# Reshaping a nanobody against a dienelactone hydrolase domain

A cysteine, set in a loop with helices nearby, was the most distinctive residue of the site we are about to visit. It belonged to our target, a dienelactone hydrolase domain-containing protein, and the binder was a nanobody of 118 residues. Every structure and binding effect here was predicted by a model, and none should be taken as an experimental finding.

Target sequence: MGSDISLTTPDNFKLGAYIAEPAGPPKGAVVVIQEIFGVNSHIREVTDGYAQAGYWAIAPKIFDRIEADIELGYTESDMGTGIELAFQKLDMQQTLADLQVAINEAGKHGKVGVVGYCFGGLLTWLSSCQLEGVAAASSYYGGGVAGQLDNTPKCPVIFHFGELDVHIPMSDVEAVKAAQPDSPVYVYAADHGFNCDHRESYNEAASKLALQRTLDHFASHLTA

Starting nanobody: QVKLEESGGGLVQAGGSLRLSCAASGSDVRLDLSGWFRQAPGKEREFVADIFFPSGRTYYADSVKGRFTIYRDNYKNTVYLQMNSLKPEDTAVYYCNAFSYSGMRLYWGQGTQVTVSS

Predicted structure:
Amino acid sequence: MGSDISLTTPDNFKLGAYIAEPAGPPKGAVVVIQEIFGVNSHIREVTDGYAQAGYWAIAPKIFDRIEADIELGYTESDMGTGIELAFQKLDMQQTLADLQVAINEAGKHGKVGVVGYCFGGLLTWLSSCQLEGVAAASSYYGGGVAGQLDNTPKCPVIFHFGELDVHIPMSDVEAVKAAQPDSPVYVYAADHGFNCDHRESYNEAASKLALQRTLDHFASHLTA
Amino acid sequence: QVKLEESGGGLVQAGGSLRLSCAASGSDVRLDLSGWFRQAPGKEREFVADIFFPSGRTYYADSVKGRFTIYRDNYKNTVYLQMNSLKPEDTAVYYCNAFSYSGMRLYWGQGTQVTVSS
Repeated sequence: MGSDISLTTPDNFKLGAYIAEPAGPPKGAVVVIQEIFGVNSHIREVTDGYAQAGYWAIAPKIFDRIEADIELGYTESDMGTGIELAFQKLDMQQTLADLQVAINEAGKHGKVGVVGYCFGGLLTWLSSCQLEGVAAASSYYGGGVAGQLDNTPKCPVIFHFGELDVHIPMSDVEAVKAAQPDSPVYVYAADHGFNCDHRESYNEAASKLALQRTLDHFASHLTA
Repeated sequence: QVKLEESGGGLVQAGGSLRLSCAASGSDVRLDLSGWFRQAPGKEREFVADIFFPSGRTYYADSVKGRFTIYRDNYKNTVYLQMNSLKPEDTAVYYCNAFSYSGMRLYWGQGTQVTVSS
């Protein structure tokens, strides 16, 4: 079980974050970027998992600019609310600036990896390209990554996509592979959101394999 | 790119019906979710109903359940809101939206006024 902290941004905003600490000295640090549902119970569990793997882990509450401590479930009403928050109300430049604050905090504990899911998968890609202090990135089913391929990553990046993803066609995945030939792109027999064990789309085999590949990636780049 | 065009608003007496339409045009981008929101003067915009295109699953705000029906014409790329048993408190500007996960883009219409008189 982790705890909540507050980060002060350069413009004096108090950005909330959930942190989870490893039992011993950190191997490195991991920034976990939420989906469109806030830092909810699923994202806290994911963050705890990286701490259990030996990393100092932080999930910044990127919706706090709109309203503090938003936590959504997975109903259709929650989906509509989350889409509005992420795509109508958030400012992308401000969100990236707030992520930089979380990355800087994580950097106090070692080399920093970034991992994110869905919306957070897009933000993970953008963080690897536009932010400083990211040593490795792992992007899960990031809708919109295919539209951001004019960016160049500053660190090693891996991608995880579902072959059966109803929202991300394989043509987008092929565009990512073509634009990023040196970045592994893993494809699973799974739908969008295959890592979320709170949803029907959960696919245990894909989730476990993607996690192992992410941990191997972080071990290679955060501990060296 | 994607353009959403609402129609069907107007003035109606309490107990009456209206059907709102939201037609999408201007792109081959696959849309995944579409819905209706409304905003009365001096109030925050509130959710009314949505439809998830892959499954056809719908959801409604409690205030409109049983009176409003959202449905899609796949053929015409149009989403409808059938509003029955209208009440004065349904008076608002109604906005449609649509979201594409592939583009990570949310599109909004310009709104259509619905006025329900006593």

Numbering ran sequentially along each chain, with no antibody scheme. Each variant was built from, and compared with, the best nanobody so far: the working design. At the outset, the model could not place the nanobody confidently on the target.

## Arg57Ser

We began in CDR2 with Arg57Ser, and predicted binding was weaker. Neither version had a reliable pose, so contacts could not tell us why. The starting sequence stayed.

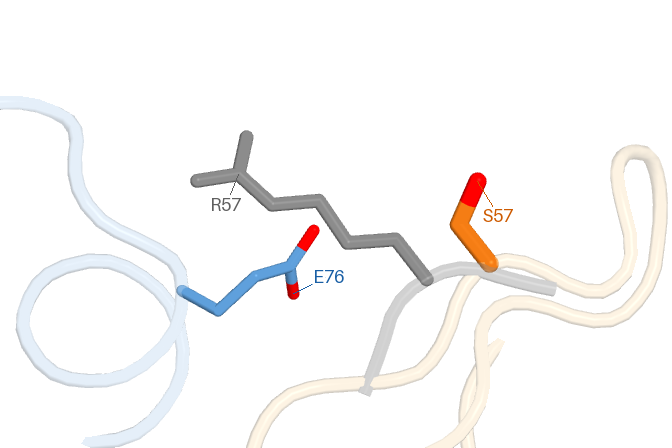
Arg57Ser near target Glu76, with the old side chain gray, the new one orange and target residues blue, as in all close-ups. Each close-up shows one of several predicted models, with close polar atoms joined by dashes; the discussion ignores those that don't recur across predictions.

## Asp32Ser

Asp32Ser, in CDR1, made predicted binding much stronger. A confident pose emerged, with the serine resting against target His167 and hydrogen bonding to it. A small, neutral hydroxyl probably suited this spot better than a carboxylate, which is costly to bury. This became the working design.

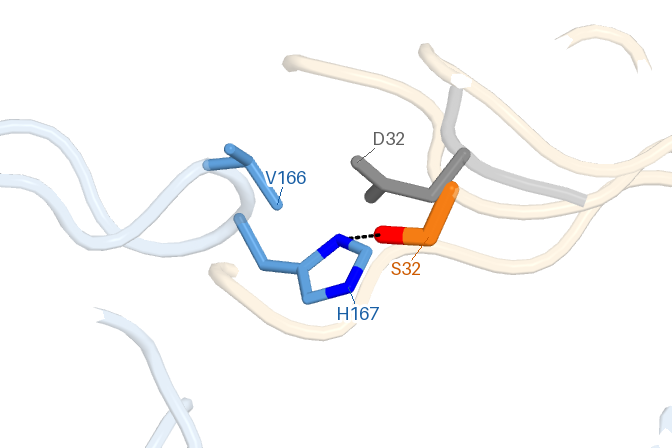
Asp32Ser beside target Val166 and His167.

## Leu33Ile, Ser102Thr and Gly103Asn

Together, Leu33Ile in CDR1 and Ser102Thr and Gly103Asn in CDR3 were strongly disfavored by the calculation. Leu33 had touched target Ile83, while Ser102 made a backbone-to-backbone hydrogen bond with target Gly144, which Gly103 grazed. Now the pose was uncertain. Branching next to the backbone may have disturbed these loops, but no mutation could be singled out.

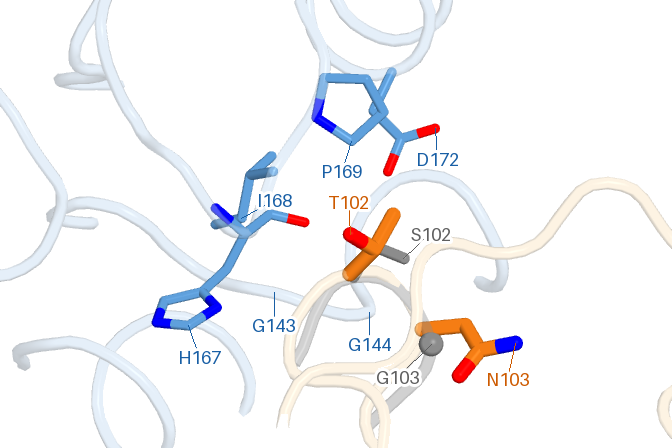
Ser102Thr and Gly103Asn, laid onto the earlier pose, near target Gly144 and Asp172.

## Ser32Asp, Met104Gln and Leu106Arg

Combining Ser32Asp with the CDR3 mutations Met104Gln and Leu106Arg was predicted to be very damaging, and no dependable pose remained. Consider where Met104 had been: among target Phe87, Cys118 (our cysteine), Phe119, Leu122, Gly143 and Gly144. Leu106 had also leaned on that Phe87. Polar replacements seemed ill suited to such greasy surroundings, although restoring Asp32, and losing the bond to target His167, could have been enough.

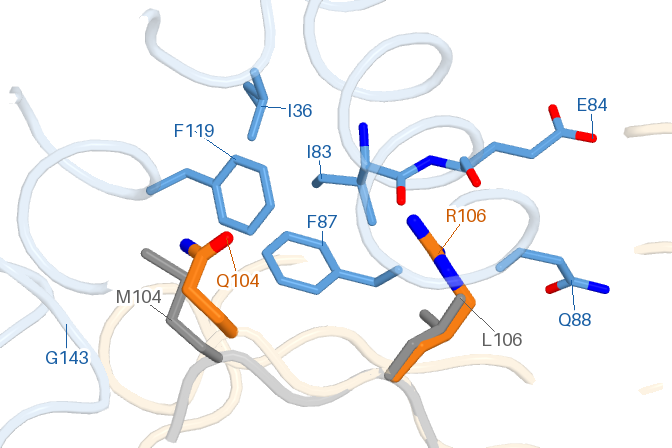
Met104Gln and Leu106Arg, laid onto the earlier pose, near target Phe87 and Phe119.

## Pro54Tyr

With Pro54Tyr in CDR2, predicted binding was far weaker. The proline had sat against target Val166, whereas the variant could not be placed reliably. Perhaps tyrosine was too large, or the loop needed proline's rigidity.

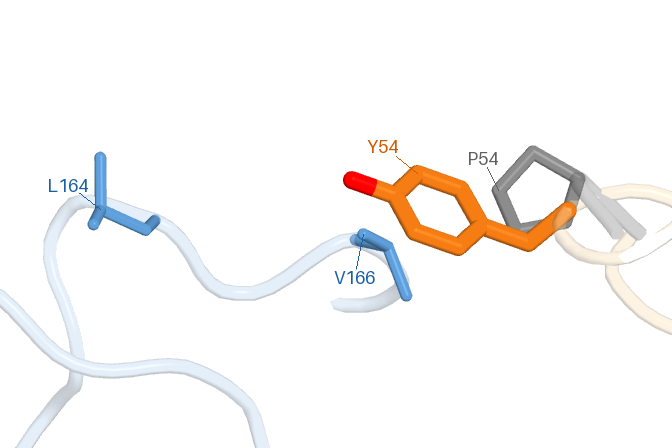
Pro54Tyr, laid onto the earlier pose, beside target Leu164 and Val166.

## Leu33Arg and Phe52Trp

The calculation heavily disfavored Leu33Arg paired with Phe52Trp in CDR2. Leu33 had met target Ile83, and Phe52 had covered target Glu76 and Met79. Enlarging both left the pose unresolved, with no way to apportion the blame.

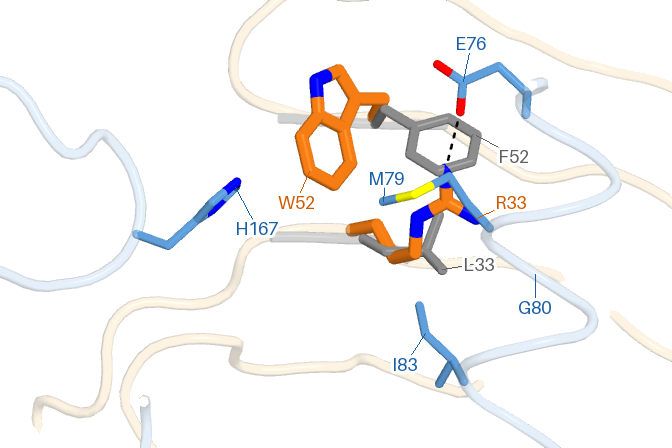
Phe52Trp and Leu33Arg near target Glu76, Met79 and Ile83.

## Phe52Trp, Tyr101Phe and Gly103Arg

Phe52Trp, joined by Tyr101Phe and Gly103Arg in CDR3, was predicted to be advantageous. The larger ring of Trp52 kept target Glu76 and Met79 and reached Ile83. Phe101, without the hydroxyl, retained target Met79, Cys118 and His167 and added Ile36. Where glycine had merely brushed target Gly144, Arg103 formed a salt bridge with target Asp172.

Elsewhere, Pro54 gained target His167, while Leu33 and Arg57 drew back from target Ile83 and Glu76, respectively. Better nonpolar contact and the new charge pair could each have helped. All three mutations entered the working design.

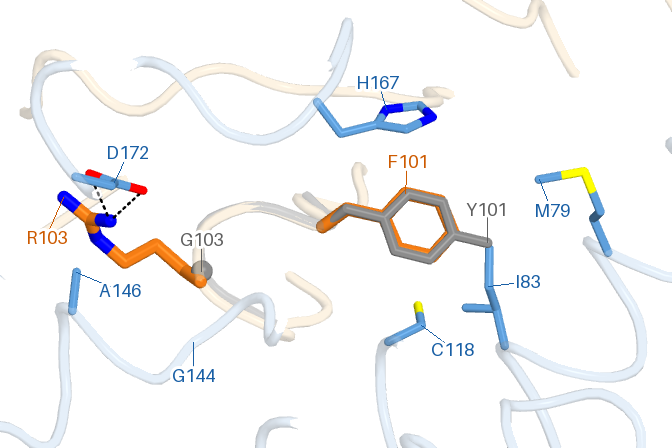
Tyr101Phe and Gly103Arg near target Met79, Cys118, His167 and Asp172.

## Phe99Tyr and Met104His

Predicted binding fell sharply with Phe99Tyr and Met104His, both in CDR3. Phe99 had lain against target Ile83 and Phe87, and Met104 had filled the pocket by target Phe119 and Leu122. The model no longer settled on a pose. Both mutations brought polar groups to hydrophobic surfaces, a plausible cost, though neither was tested alone.

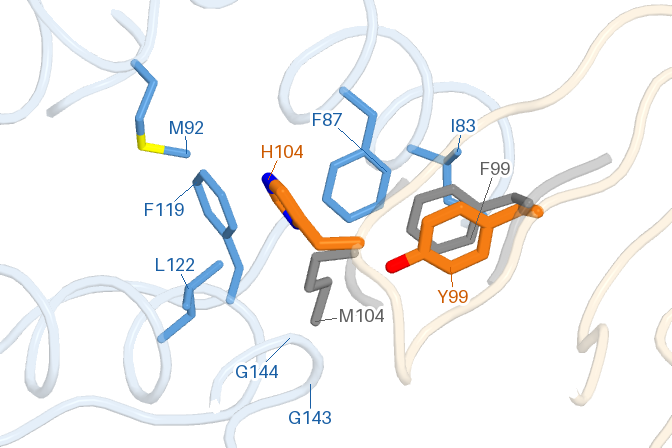
Met104His and Phe99Tyr near target Ile83, Phe87, Phe119 and Leu122.

## Arg30Val, Trp52Arg and Phe99Glu

Arg30Val in CDR1, together with Trp52Arg and Phe99Glu, was predicted to do severe damage, and the pose became unreliable. Arg30 had hydrogen bonded to the backbone of target Val166 and touched His167 and Pro169. Valine could not offer that side-chain bond, and charges replaced both aromatic rings that had met target Ile83. Any of these losses might have mattered.

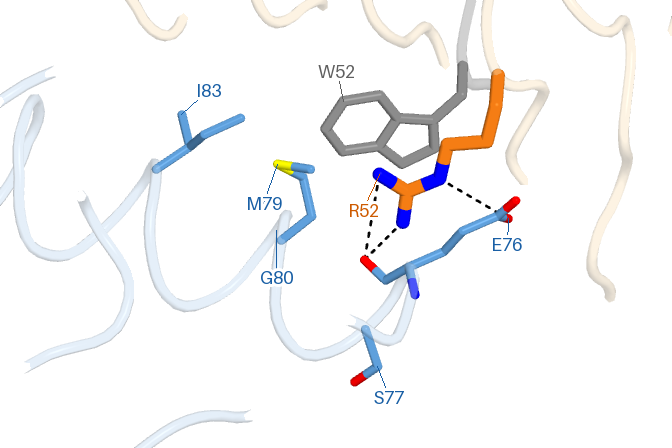
Trp52Arg near target Glu76, Met79 and Ile83.

## Leu106Phe

Leu106Phe gave weaker predicted binding. Here leucine had touched target Gln88, and phenylalanine added Ile83 and Phe87. The nanobody's Ser55 and Arg57 also picked up target Glu76, but framework Trp108 lost its hydrogen bond to target Gln88. That loss may have outweighed the gains. Notice that more contact did not make a better design.

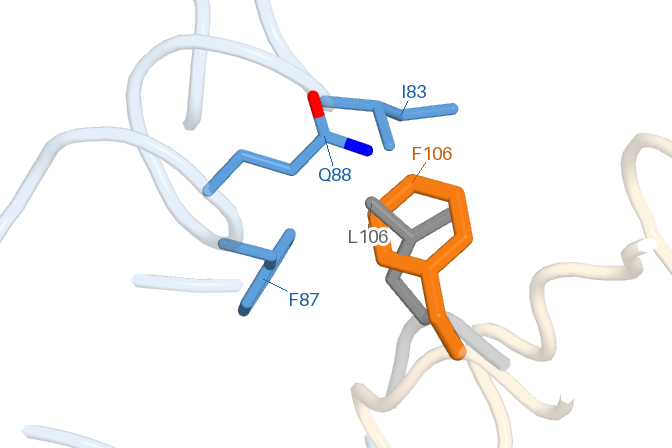
Leu106Phe beside target Ile83, Phe87 and Gln88.

## Phe101Ile

Phe101Ile was strongly disfavored by the calculation. The ring had spanned target Ile36, Met79, Cys118 and His167, and without it no convincing pose was found. Isoleucine was hydrophobic too, so the difference probably lay in reach and flatness.

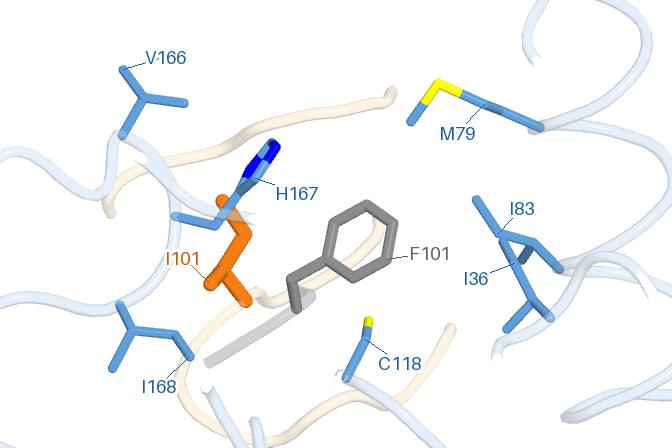
Phe101Ile, laid onto the earlier pose, among target Ile36, Met79, Cys118 and His167.

## Ser32Asp and Ser102Leu

Ser32Asp with Ser102Leu left predicted binding much weaker. The serines had hydrogen bonded to target His167 and, through the backbone, Gly144, and the variant had no trustworthy pose. Leucine may have crowded the loop, but the returning aspartate confounded that reading.

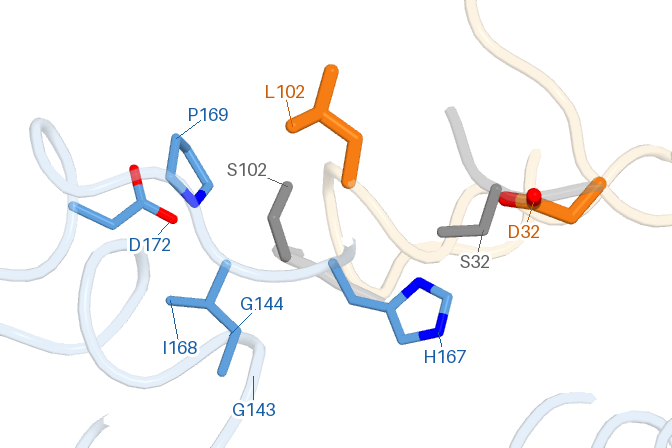
Ser102Leu and Ser32Asp near target Gly144 and His167.

## Leu33Arg and Arg57Gly

Leu33Arg with Arg57Gly was favored by the calculation. Arg33 only skimmed target Ile83, as leucine had, and also brushed Gly80. Gly57, like the arginine before it, hardly met target Glu76. The clearer gains came nearby: Trp52 reached target Gly80, and Ser55 hydrogen bonded to target Glu76.

CDR2 may have settled differently, though neither mutation could claim the credit. Recall that Leu33Arg had appeared in a disfavored pair, so context seemed to matter. Both mutations joined the working design.

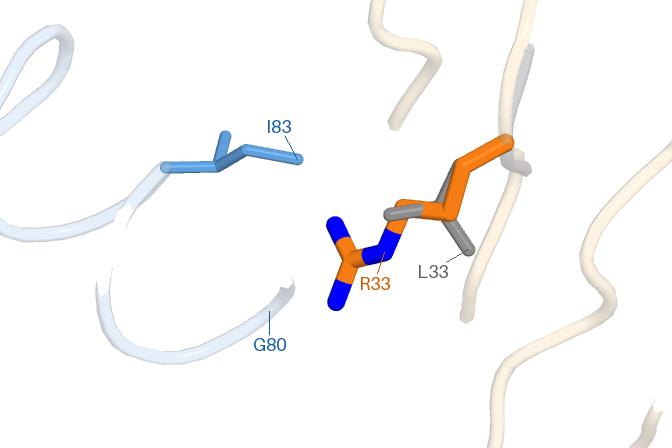
Leu33Arg beside target Gly80 and Ile83.

## Arg30Glu

Arg30Glu was predicted to be highly damaging. Glutamate made no lasting target contact, giving up the hydrogen bond to the Val166 backbone and the contacts with His167 and Pro169. The nanobody's Pro54 also lost target Val166 and His167, although its Phe37 gained target Glu84. Arginine's long, hydrogen-donating side chain had probably helped secure this edge.

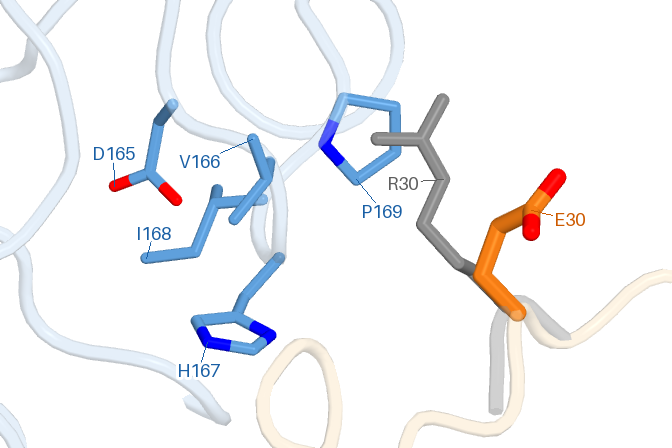
Arg30Glu near target Val166, His167 and Pro169.

## Ser102Val

Predicted binding was far weaker with Ser102Val. Valine kept the backbone bond to target Gly144 and even added target Pro169. But look at the neighbors: Arg30 and Pro54 lost target His167, and Phe101 lost target Ile36. Extra bulk apparently shifted the fit, consistent with the earlier variants carrying threonine or leucine here.

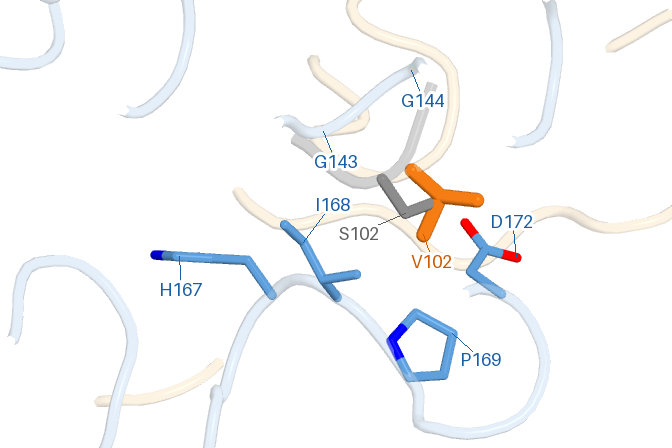
Ser102Val near target Gly144, His167 and Pro169.

## Phe101Leu

The calculation strongly disfavored Phe101Leu. Leucine kept target Cys118 and His167, but traded Ile36, Met79 and Ile83 for Ile168 and His192. In CDR2, Trp52 lost target Gly80, and Ser55 and Tyr59 lost their hydrogen bonds to target Glu76, with Tyr59 gaining target Ser77. Like isoleucine, leucine seemed unable to span the site as a ring could.

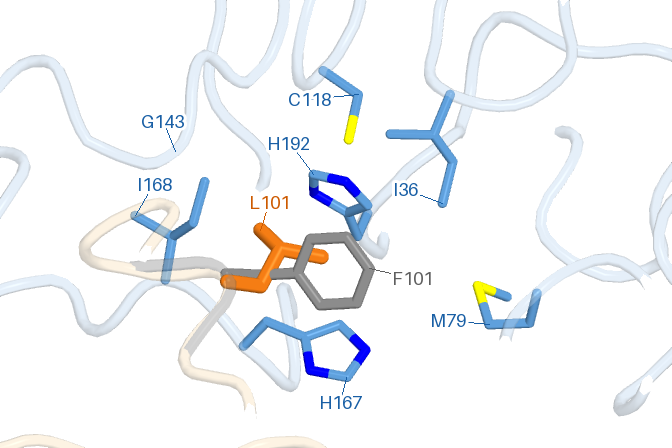
Phe101Leu among target Ile36, Met79, Cys118, Ile168 and His192.

## Arg30Tyr

Arg30Tyr weakened predicted binding. Tyrosine held on to target Pro169 but lost His167 and the bond to the Val166 backbone. That remaining contact may explain why it cost less than glutamate. The working design kept its arginine.

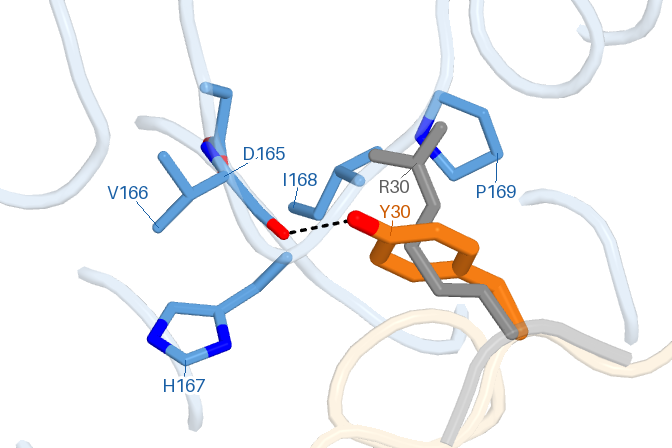
Arg30Tyr near target Val166, His167 and Pro169.

## The design that emerged

The best design carried Asp32Ser, Leu33Arg, Phe52Trp, Arg57Gly, Tyr101Phe and Gly103Arg. It had a confident modelled interface and much stronger predicted binding than the start.

Final nanobody: QVKLEESGGGLVQAGGSLRLSCAASGSDVRLSRSGWFRQAPGKEREFVADIWFPSGGTYYADSVKGRFTIYRDNYKNTVYLQMNSLKPEDTAVYYCNAFSFSRMRLYWGQGTQVTVSS

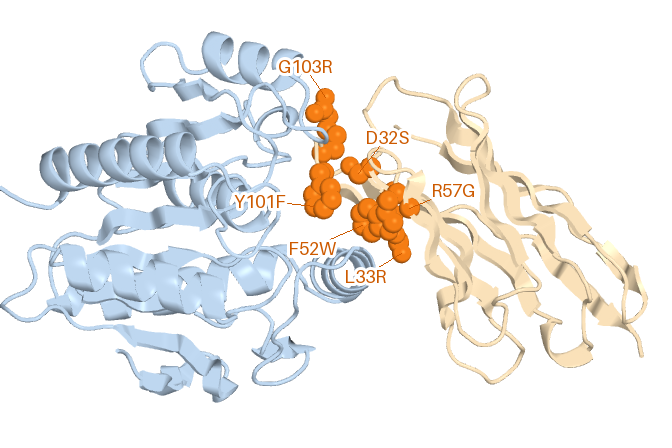
The final complex, with the target pale blue, the nanobody pale orange and side chains that differ from the start as orange spheres.

## What this target wanted

So what should we take home? The predictions favored a hydrophobic center on the binder. They favored an aromatic ring at 101, bridging target Met79, Cys118 and His167, where aliphatic substitutes fared badly. Met104 filled the pocket by target Phe119 and Leu122, while Trp52 and Phe99 covered the surface around target Ile83. Variants with polar replacements at 52, 99 or 104 were disfavored, though always alongside other mutations.

Around that center, the predictions favored well-placed polar partners: Arg30 for the target's Val166 backbone, a small, neutral Ser32 for its His167, and Ser102 for backbone pairing with its Gly144. The best design also matched Arg103 with target Asp172, Ser55 and Tyr59 with target Glu76, and Trp108 with target Gln88.

What the calculation advised against was acid at binder positions 30 and 32, and extra bulk in place of Pro54, Ser102 or Leu106. A new contact was a poor bargain when the neighbors lost theirs.